A leucine on one of the target's helices sits at the centre of this binding site, with basic residues to one side and a hydrophobic patch near the chain's end. The target is a bacterial mobilization protein, possibly just one domain of it, and the binder is a 72-residue helical minibinder. All structures and binding outcomes here are computed, not measured in the lab.

Target: MLGMVSQDDGIGLMSVTETLDSKIKAQEEKLKQLKAQRQAALARERAKEKEQARKDDTRRKILIGSCMLKITEEDEQARAKLIAQMDKYLTDERDRKLFNL

Starting binder: SSSSEEARRYFRALREIMARALSEDADDDELIAQARKLIEDVASSDLSDEDKRLLIGFAYVMIRRLEELKRS

In silico complex, binder last:
Amino acid sequence: MLGMVSQDDGIGLMSVTETLDSKIKAQEEKLKQLKAQRQAALARERAKEKEQARKDDTRRKILIGSCMLKITEEDEQARAKLIAQMDKYLTDERDRKLFNL
Amino acid sequence: SSSSEEARRYFRALREIMARALSEDADDDELIAQARKLIEDVASSDLSDEDKRLLIGFAYVMIRRLEELKRS
């Protein structure tokens, strides 16, 4: 149901307008803060994903290496062939140094 | 036992260190130290050059990976 209608009051209207402008500015500042918080949260998620990807990559490399060592554990000739293949295909000197090639 | 049996023992020891490195609660500094000691023992062993290169190479790969994970 409609309540009482208040007509324009010059002094009252200016005071209401100043109050509304102040509230609008406060909400705009809160919105800016929320947007900043959202961007920070997204950045943290991306950093977490990148760190997990690094851990997964390390895990894959260790598993592949362990598998090759296990497969060749009982076969000296297979191990000799493996190092010969590494000598053939490794080109980066930092990598070659790891195997004393 | 022959140098073949010695090689088997070293390859098993390295794989055991690598398996522990895959654990989420591993002490990476201790594993790096164990891998470095393995490298020294292998280098002074009577193993073939091929076996030394494999053992030392994979041990350094593991050390490098663990050290990269520790760095911020």
């Amino acid at each position: 149901m409609l309540g009482m209608v208040s007509q324009d009051d010059g002094i009252g209207l200016m005071s209401v307008t100043e109050t509304l402008d102040s509230k609008i500015k406060a909400q705009e500042e809160k919105l800016k803060q929320l947007k900043a918080q959202r961007q920070a949260a997204l950045a943290r998620e991306r950093a977490k994903e990148k760190e997990q990807a690094r851990k997964d990559d390390t895990r894959r490399k260790i598993l592949i290496g362990s598998c090759m060592l296990k497969i060749t554990e009982e076969d000296e000739q297979a191990r000799a062939k493996l190092i010969a293949q590494m000598d053939k295909y490794l080109t980066d000197e930092r990598d070659r140094k790891l195997f004393n090639l | 036992s022959s140098s073949s049996e010695e090689a088997r023992r070293y390859f098993r020891a390295l794989r055991e260190i690598m398996a522990r490195a895959l654990s989420e609660d591993a002490d990476d500094d201790e594993l790096i130290a164990q891998a470095r000691k393995l490298i020294e023992d292998v280098a002074s062993s009577d193993l073939s050059d091929e076996d030394k290169r494999l053992l030392i190479g994979f041990a350094y790969v593991m050390i490098r990976r663990l050290e990269e994970l520790k760095r911020s």

The binder's first and third helices meet around that leucine, the target's Leu69. Each mutant changes the binder and is compared with the baseline, the best design so far.

## Mutant 1: R53N/R64K

In the binder's third helix, Arg53 lies against target Ile83, Phe99 and Asn100, hydrogen-bonding to the Asn100 backbone, while Arg64 forms a salt bridge with target Asp95. With R53N/R64K, predicted binding worsens sharply.

No reliable complex emerges. The shorter side chains may fall short of their partners, but neither change can be blamed individually.

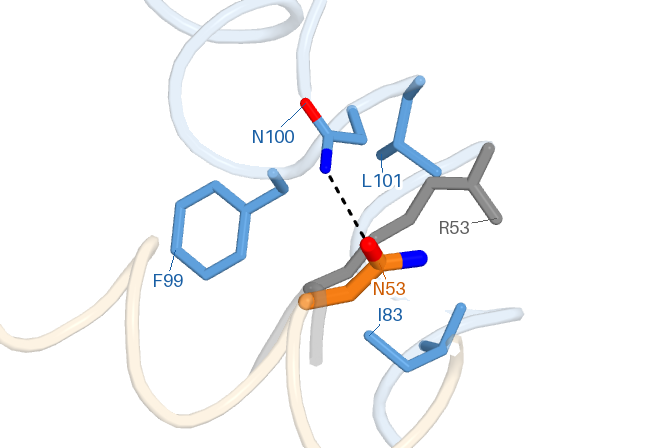
R53N beside target Ile83, Phe99 and Asn100, with the old side chain gray, the new one orange and target residues blue. Throughout, dashed lines are the polar contacts of just the one model drawn; the text counts only contacts that most of the models share.

## Mutant 2: A7Y

Ala7, in the binder's first helix, only grazes target Arg79. Carrying A7Y, the binder is expected to attach much less firmly.

Its placement on the target becomes uncertain, leaving no contacts to interpret. A bulky ring may simply not fit where a methyl group does.

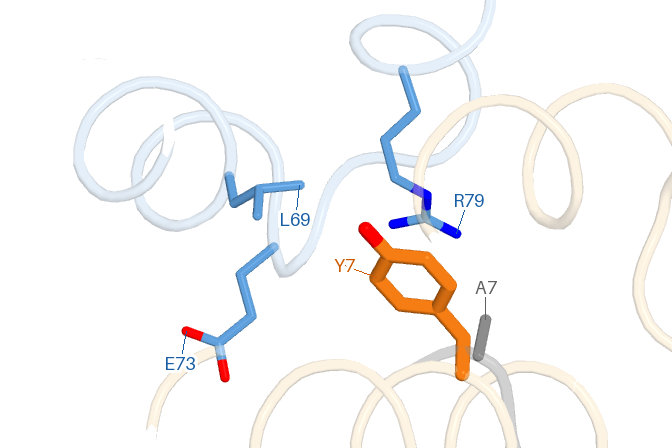
A7Y with target Leu69, Glu73 and Arg79.

## Mutant 3: E50I

Glu50, early in the binder's third helix, rests on target Ala80 and Ile83. The affinity prediction for E50I is an improvement over the baseline.

Ile50 sits against Ala80 and Arg79, and reaches Ile83 in later models. A branched hydrocarbon probably suits this largely nonpolar surface better than a carboxylate, which prefers water. E50I joins the baseline.

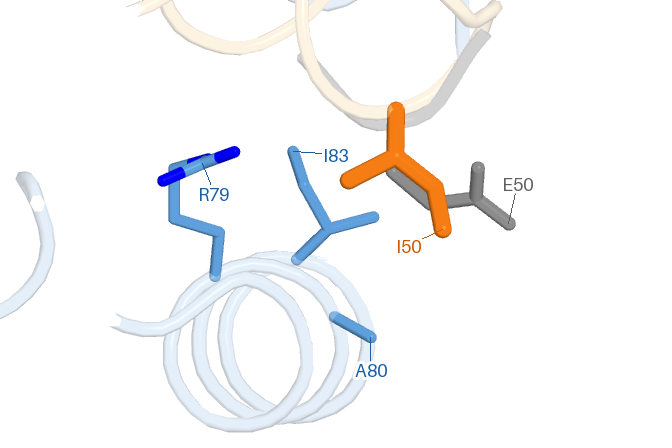
E50I with target Arg79, Ala80 and Ile83.

## Mutant 4: R15K

The binder's Arg15, in the first helix, stretches across target Ser66, Leu69 and Lys70 and pairs with Glu73, despite the nearby positive charge of Lys70. Relative to the baseline, R15K is predicted to bind worse.

Lys15 keeps the salt bridge and the Lys70 contact but leaves Ser66 and Leu69. Charge alone seems insufficient, and arginine's broader reach may matter. Arg15 stays.

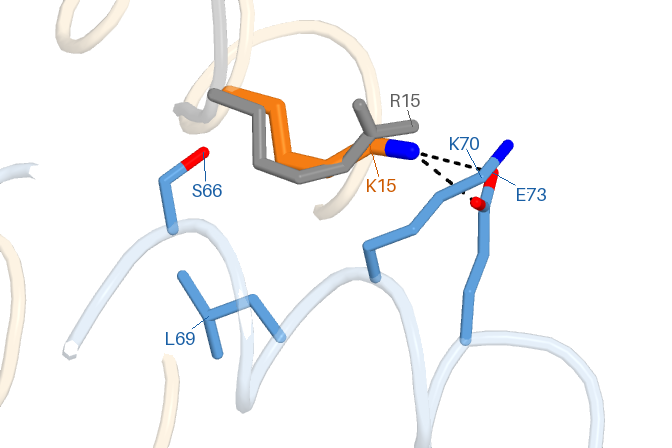
R15K with target Ser66, Leu69, Lys70 and Glu73.

## Mutant 5: Y60R

Tyr60, midway along the binder's third helix, leans on target Leu98. When Y60R is modelled, binding improves.

Arg60 still touches Leu98 and adds hydrogen bonds to the backbone of Lys97 and Leu98 and to Asn100. Binder Met62 also meets target Ile62. Carbonyls at the end of a helix often lack partners, so arginine probably helps by capping this one. Y60R is carried forward.

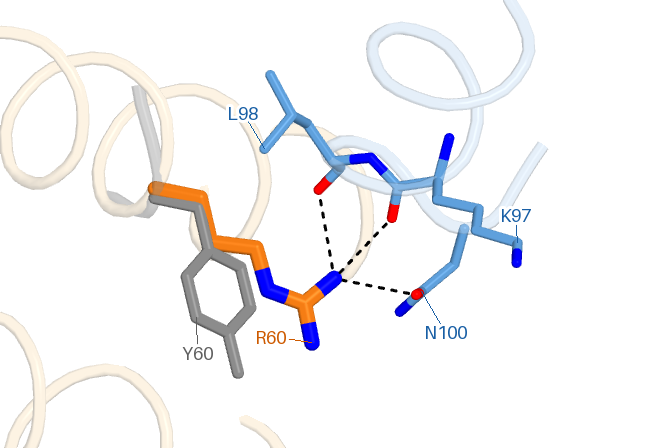
Y60R with target Lys97, Leu98 and Asn100.

## Mutant 6: L22I/D51L

The binder's Leu22, late in the first helix, contacts target Arg59, Ile62 and Leu63, with a backbone hydrogen bond to Arg59. Its Asp51, in the third helix, pairs with target Arg79 near the like-charged Glu76. Carrying L22I/D51L, the binder should attach less firmly, according to the prediction.

Ile22 keeps the same partners. Leu51 touches Arg79 without a salt bridge, and binder Ile50 and Arg53 lose target Ile83. Removing a polar partner for Arg79 is a plausible cost, though the changes are not separated. Neither is kept.

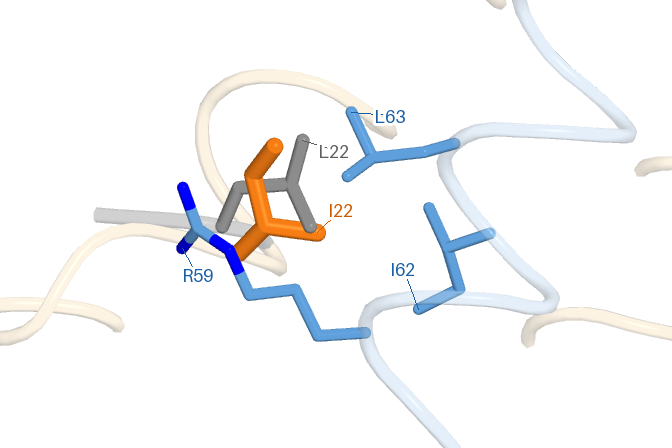
L22I with target Arg59, Ile62 and Leu63.

## Mutant 7: L54F

Leu54, in the binder's third helix, nestles among target Arg79, Leu82 and Ile83. The computed affinity of L54F shows a steep decline from the baseline.

Phe54 adds contacts with target Leu69 and Thr72, but the binder loses its Arg12 salt bridge to Glu73, its Arg65 salt bridge to Asp57 and its Ile50 contact with Ile83. In this setting, the ring may push its neighbours out of position. Leu54 stays.

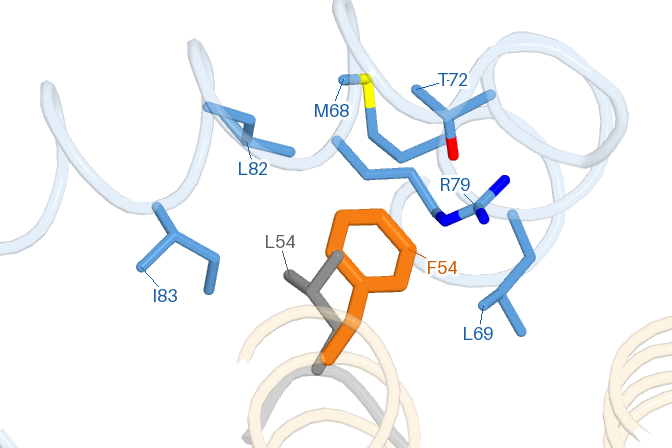
L54F with target Leu69, Thr72, Arg79, Leu82 and Ile83.

## Mutant 8: R53Q

The binder's Arg53 spans target Ile83, Phe99 and Asn100. Relative to the baseline, R53Q is predicted to bind about the same.

Gln53 preserves the packing with Ile83 and Phe99 and the hydrogen bond to the Asn100 backbone. This suggests that a long hydrogen-bond donor suffices without a charge. The baseline is unchanged.

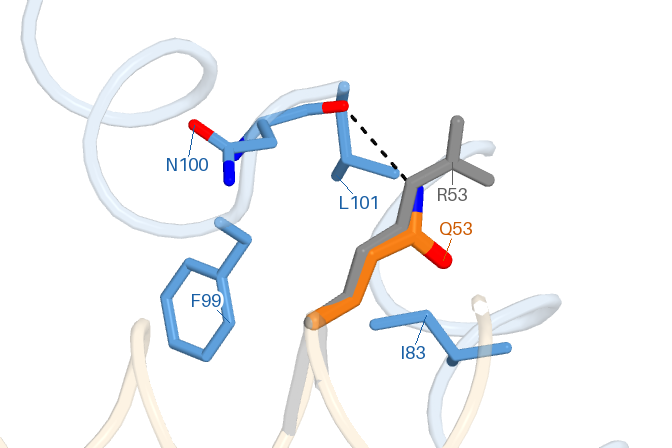
R53Q with target Ile83, Phe99 and Asn100.

## Mutant 9: M62L

Met62, in the binder's third helix, touches target Ile62. With M62L, modelled binding holds.

Leu62 makes the same contact, as might be expected of a similarly sized hydrophobic residue. The salt bridge from binder Arg65 to target Asp57 disappears at no evident cost. Met62 stays.

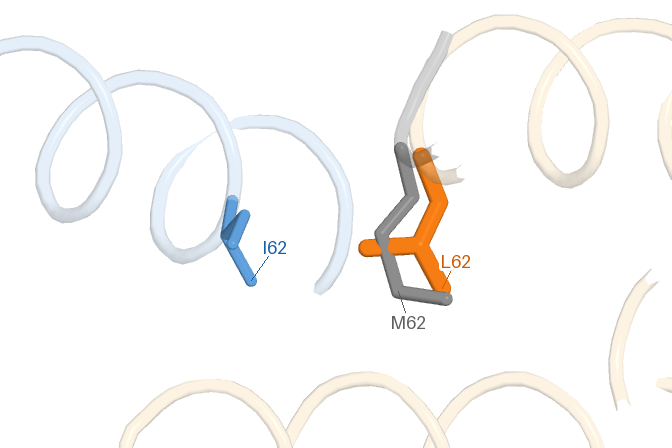
M62L with target Ile62.

## Mutant 10: L54F/R65S

The binder's Leu54 sits among target Arg79, Leu82 and Ile83. Further along that helix, Arg65 pairs with target Asp57 and lies against Thr58 and the like-charged Lys61. Carrying L54F/R65S, the binder is expected to attach less firmly.

Phe54 again reaches Leu69 and Thr72, with the same losses at binder Arg12 and Ile50, while Ser65 only skims Thr58 and Lys61. The drop is smaller than for L54F alone, perhaps because a positive charge beside Lys61 is gone. The pair is discarded.

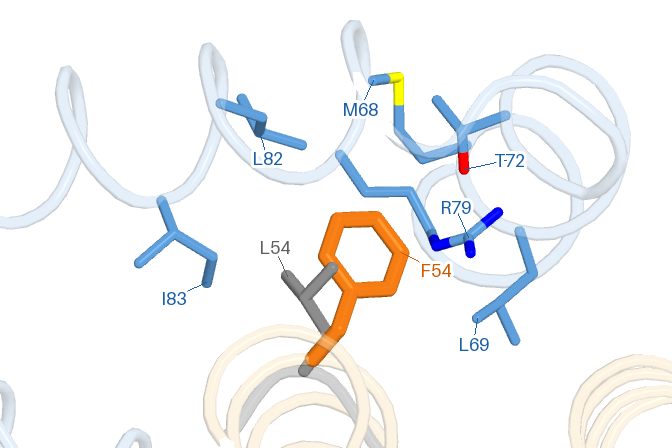
L54F with target Leu69, Thr72, Arg79, Leu82 and Ile83.

## Mutant 11: F58M/R65N

The binder's Phe58 covers target Gly65, Leu69 and Phe99 at the centre of the site, and its Arg65 contacts target Asp57, Thr58 and Lys61. Predicted affinity for F58M/R65N is an improvement over the baseline.

Met58 keeps the ring's partners, Asn65 settles against Thr58 and Ile62, and binder Glu68 gains a salt bridge with target Arg54. A flexible methionine may fit the centre more easily, and a neutral asparagine avoids repulsion from Lys61. Either or both could explain the gain, and both enter the baseline.

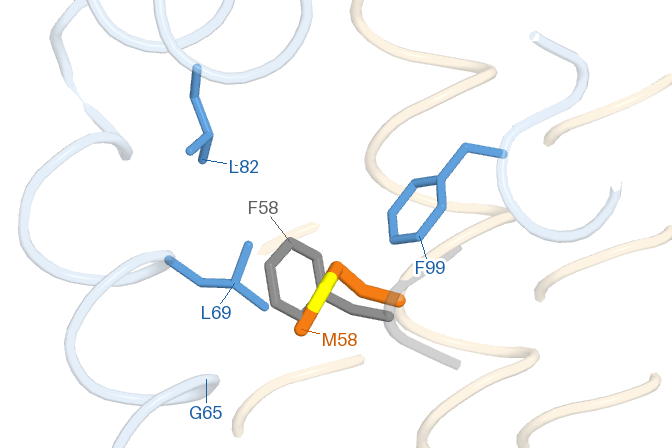
F58M with target Gly65, Leu69, Leu82 and Phe99.

## Mutant 12: G57K/L69Y

In the binder's third helix, Gly57 brushes target Leu98 and Phe99, and Leu69 rests on target Thr58. Relative to the baseline, G57K/L69Y is predicted to bind far worse.

No dependable binding arrangement is found. Lysine may be too large for the space glycine occupies, but the tyrosine could also be responsible. Both are dropped.

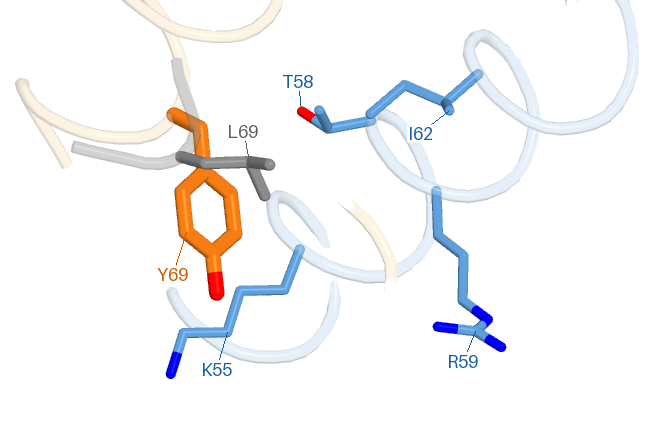
L69Y with target Lys55, Thr58, Arg59 and Ile62.

## Mutant 13: R15M

The binder's Arg15 crosses target Ser66, Leu69 and Lys70 to pair with Glu73. When R15M is modelled, binding worsens.

Met15 touches Leu69, Lys70 and Glu73 but gives up Ser66 and the salt bridge. Further away, binder Met62 and Asn65 lose their packing around target Thr58 and Ile62. Either loss might contribute. Arg15 remains.

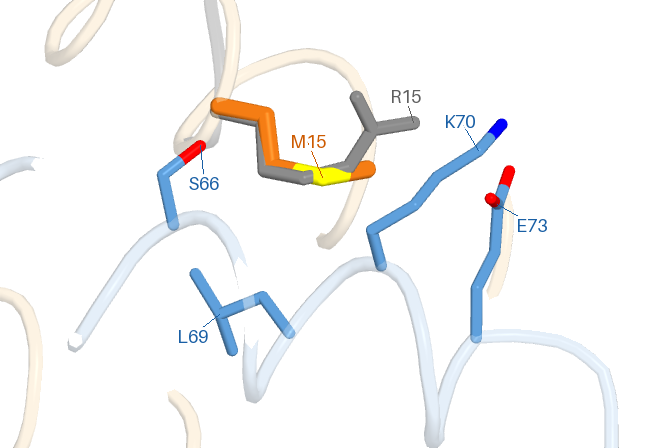
R15M with target Ser66, Leu69, Lys70 and Glu73.

## Mutant 14: R15M/S45A

The change at binder Arg15, partner of target Glu73, now comes with one at Ser45, a loop residue with no consistent target contact. Carrying R15M/S45A, the binder is expected to attach about as firmly as the baseline.

Met15 again lacks the salt bridge, and Ala45 makes no lasting contact. The contacts do not explain why this pair fares better than R15M alone, but the bridge appears not to be essential. Neither change is adopted.

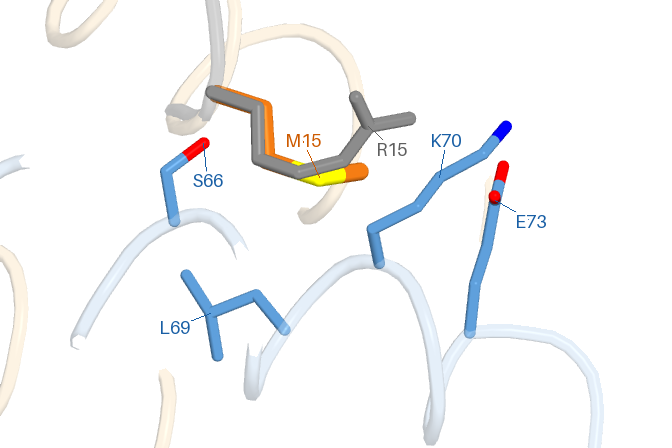
R15M with target Ser66, Leu69, Lys70 and Glu73.

## Mutant 15: M62F/R71Q

The binder's Met62 touches target Ile62. Arg71, in the binder's tail, hydrogen-bonds through its backbone to target Arg54, bringing like charges together. Computed affinity for M62F/R71Q shows no real departure from the baseline.

Phe62 still meets Ile62, while Gln71 largely withdraws from Arg54. The repulsion goes, but so does binder Glu68's salt bridge to Arg54, so the effects may cancel. The baseline stands.

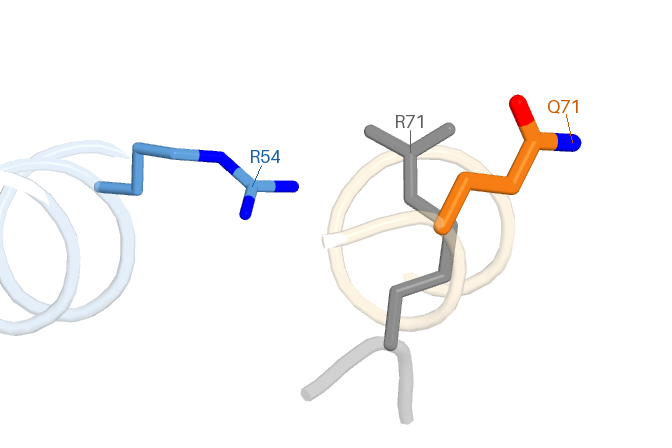
R71Q with target Arg54.

## Mutant 16: D51S/R53Q

The binder's Asp51 pairs with target Arg79 near Glu76, and its Arg53 contacts target Phe99 and the Asn100 backbone. Relative to the baseline, D51S/R53Q is predicted to bind similarly.

Ser51 hydrogen-bonds to both Glu76 and Arg79, and Gln53 touches Ile83 and bonds to the Phe99 backbone. Neutral polar groups seem able to replace both charges. The pair is not carried forward.

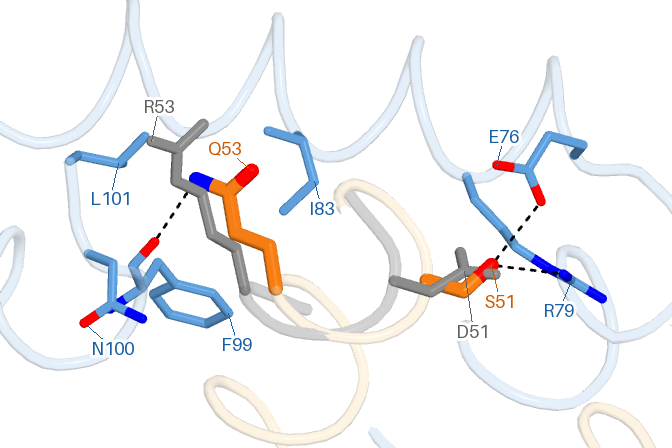
D51S/R53Q with target Glu76, Arg79, Ile83, Phe99 and Asn100.

## Mutant 17: L54Y

In the current baseline, binder Leu54 contacts target Leu69, Arg79, Leu82 and Ile83. With L54Y, predicted binding holds.

Tyr54 keeps these partners and hydrogen-bonds to target Thr72 and the Met68 backbone, while binder Met58 loses Phe99. The hydroxyl may repay the cost of a ring, or Met58 may leave more room than Phe58 did when L54F was tried. Leu54 is retained.

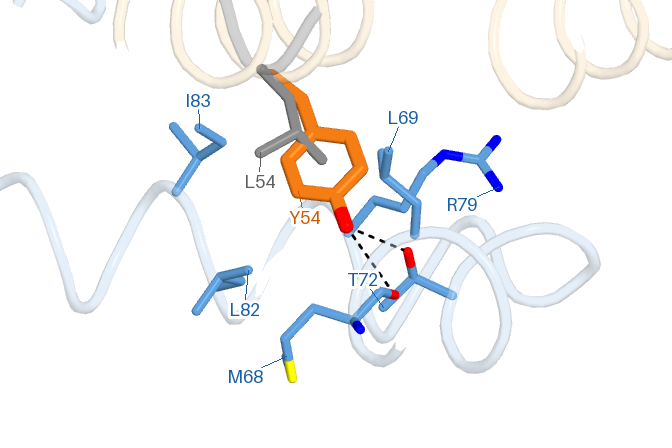
L54Y with target Met68, Leu69, Thr72, Arg79, Leu82 and Ile83.

## What the target wants

The best design is mutant 11, carrying E50I/F58M/Y60R/R65N. Its interface is modelled with confidence, and it is predicted to bind far better than the starting binder.

Final binder: SSSSEEARRYFRALREIMARALSEDADDDELIAQARKLIEDVASSDLSDIDKRLLIGMARVMIRNLEELKRS

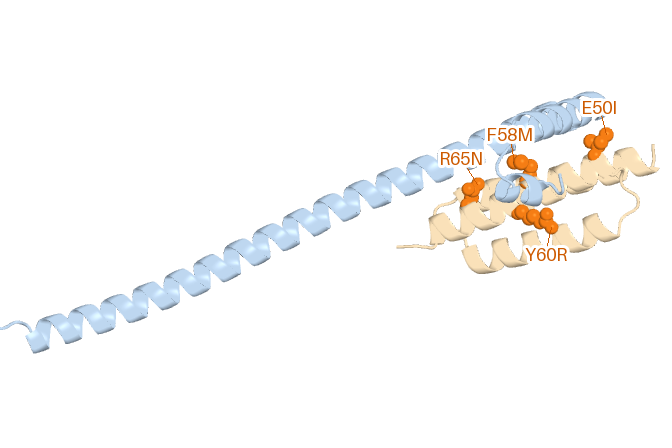
The final complex, with the target pale blue, the binder pale orange and the side chains that differ from the start as orange spheres.

The predictions favor a hydrophobic centre, with binder Phe11, Leu14, Met18, Leu54 and Met58 gathered around target Leu69, although the first three are untested. They also favor isoleucine at binder position 50, against target Ala80 and Ile83. Position 62 accepts methionine, leucine or phenylalanine against target Ile62.

At the rim, the predictions favor polar side chains that reach their partners: binder Arg60 at the target's last helix, arginine or glutamine at 53, and aspartate or serine at 51 facing target Arg79. Arginine is the safest choice at 15, linking target Leu69 and Glu73. A neutral Asn65 near target Lys61 is favored together with Met58.

The changes to avoid, on these predictions, are tyrosine at binder position 7, phenylalanine at 54 alongside Phe58, and lysine or an unaccompanied methionine at 15. R53N/R64K, L22I/D51L and G57K/L69Y are disfavored as pairs, with their individual effects unresolved.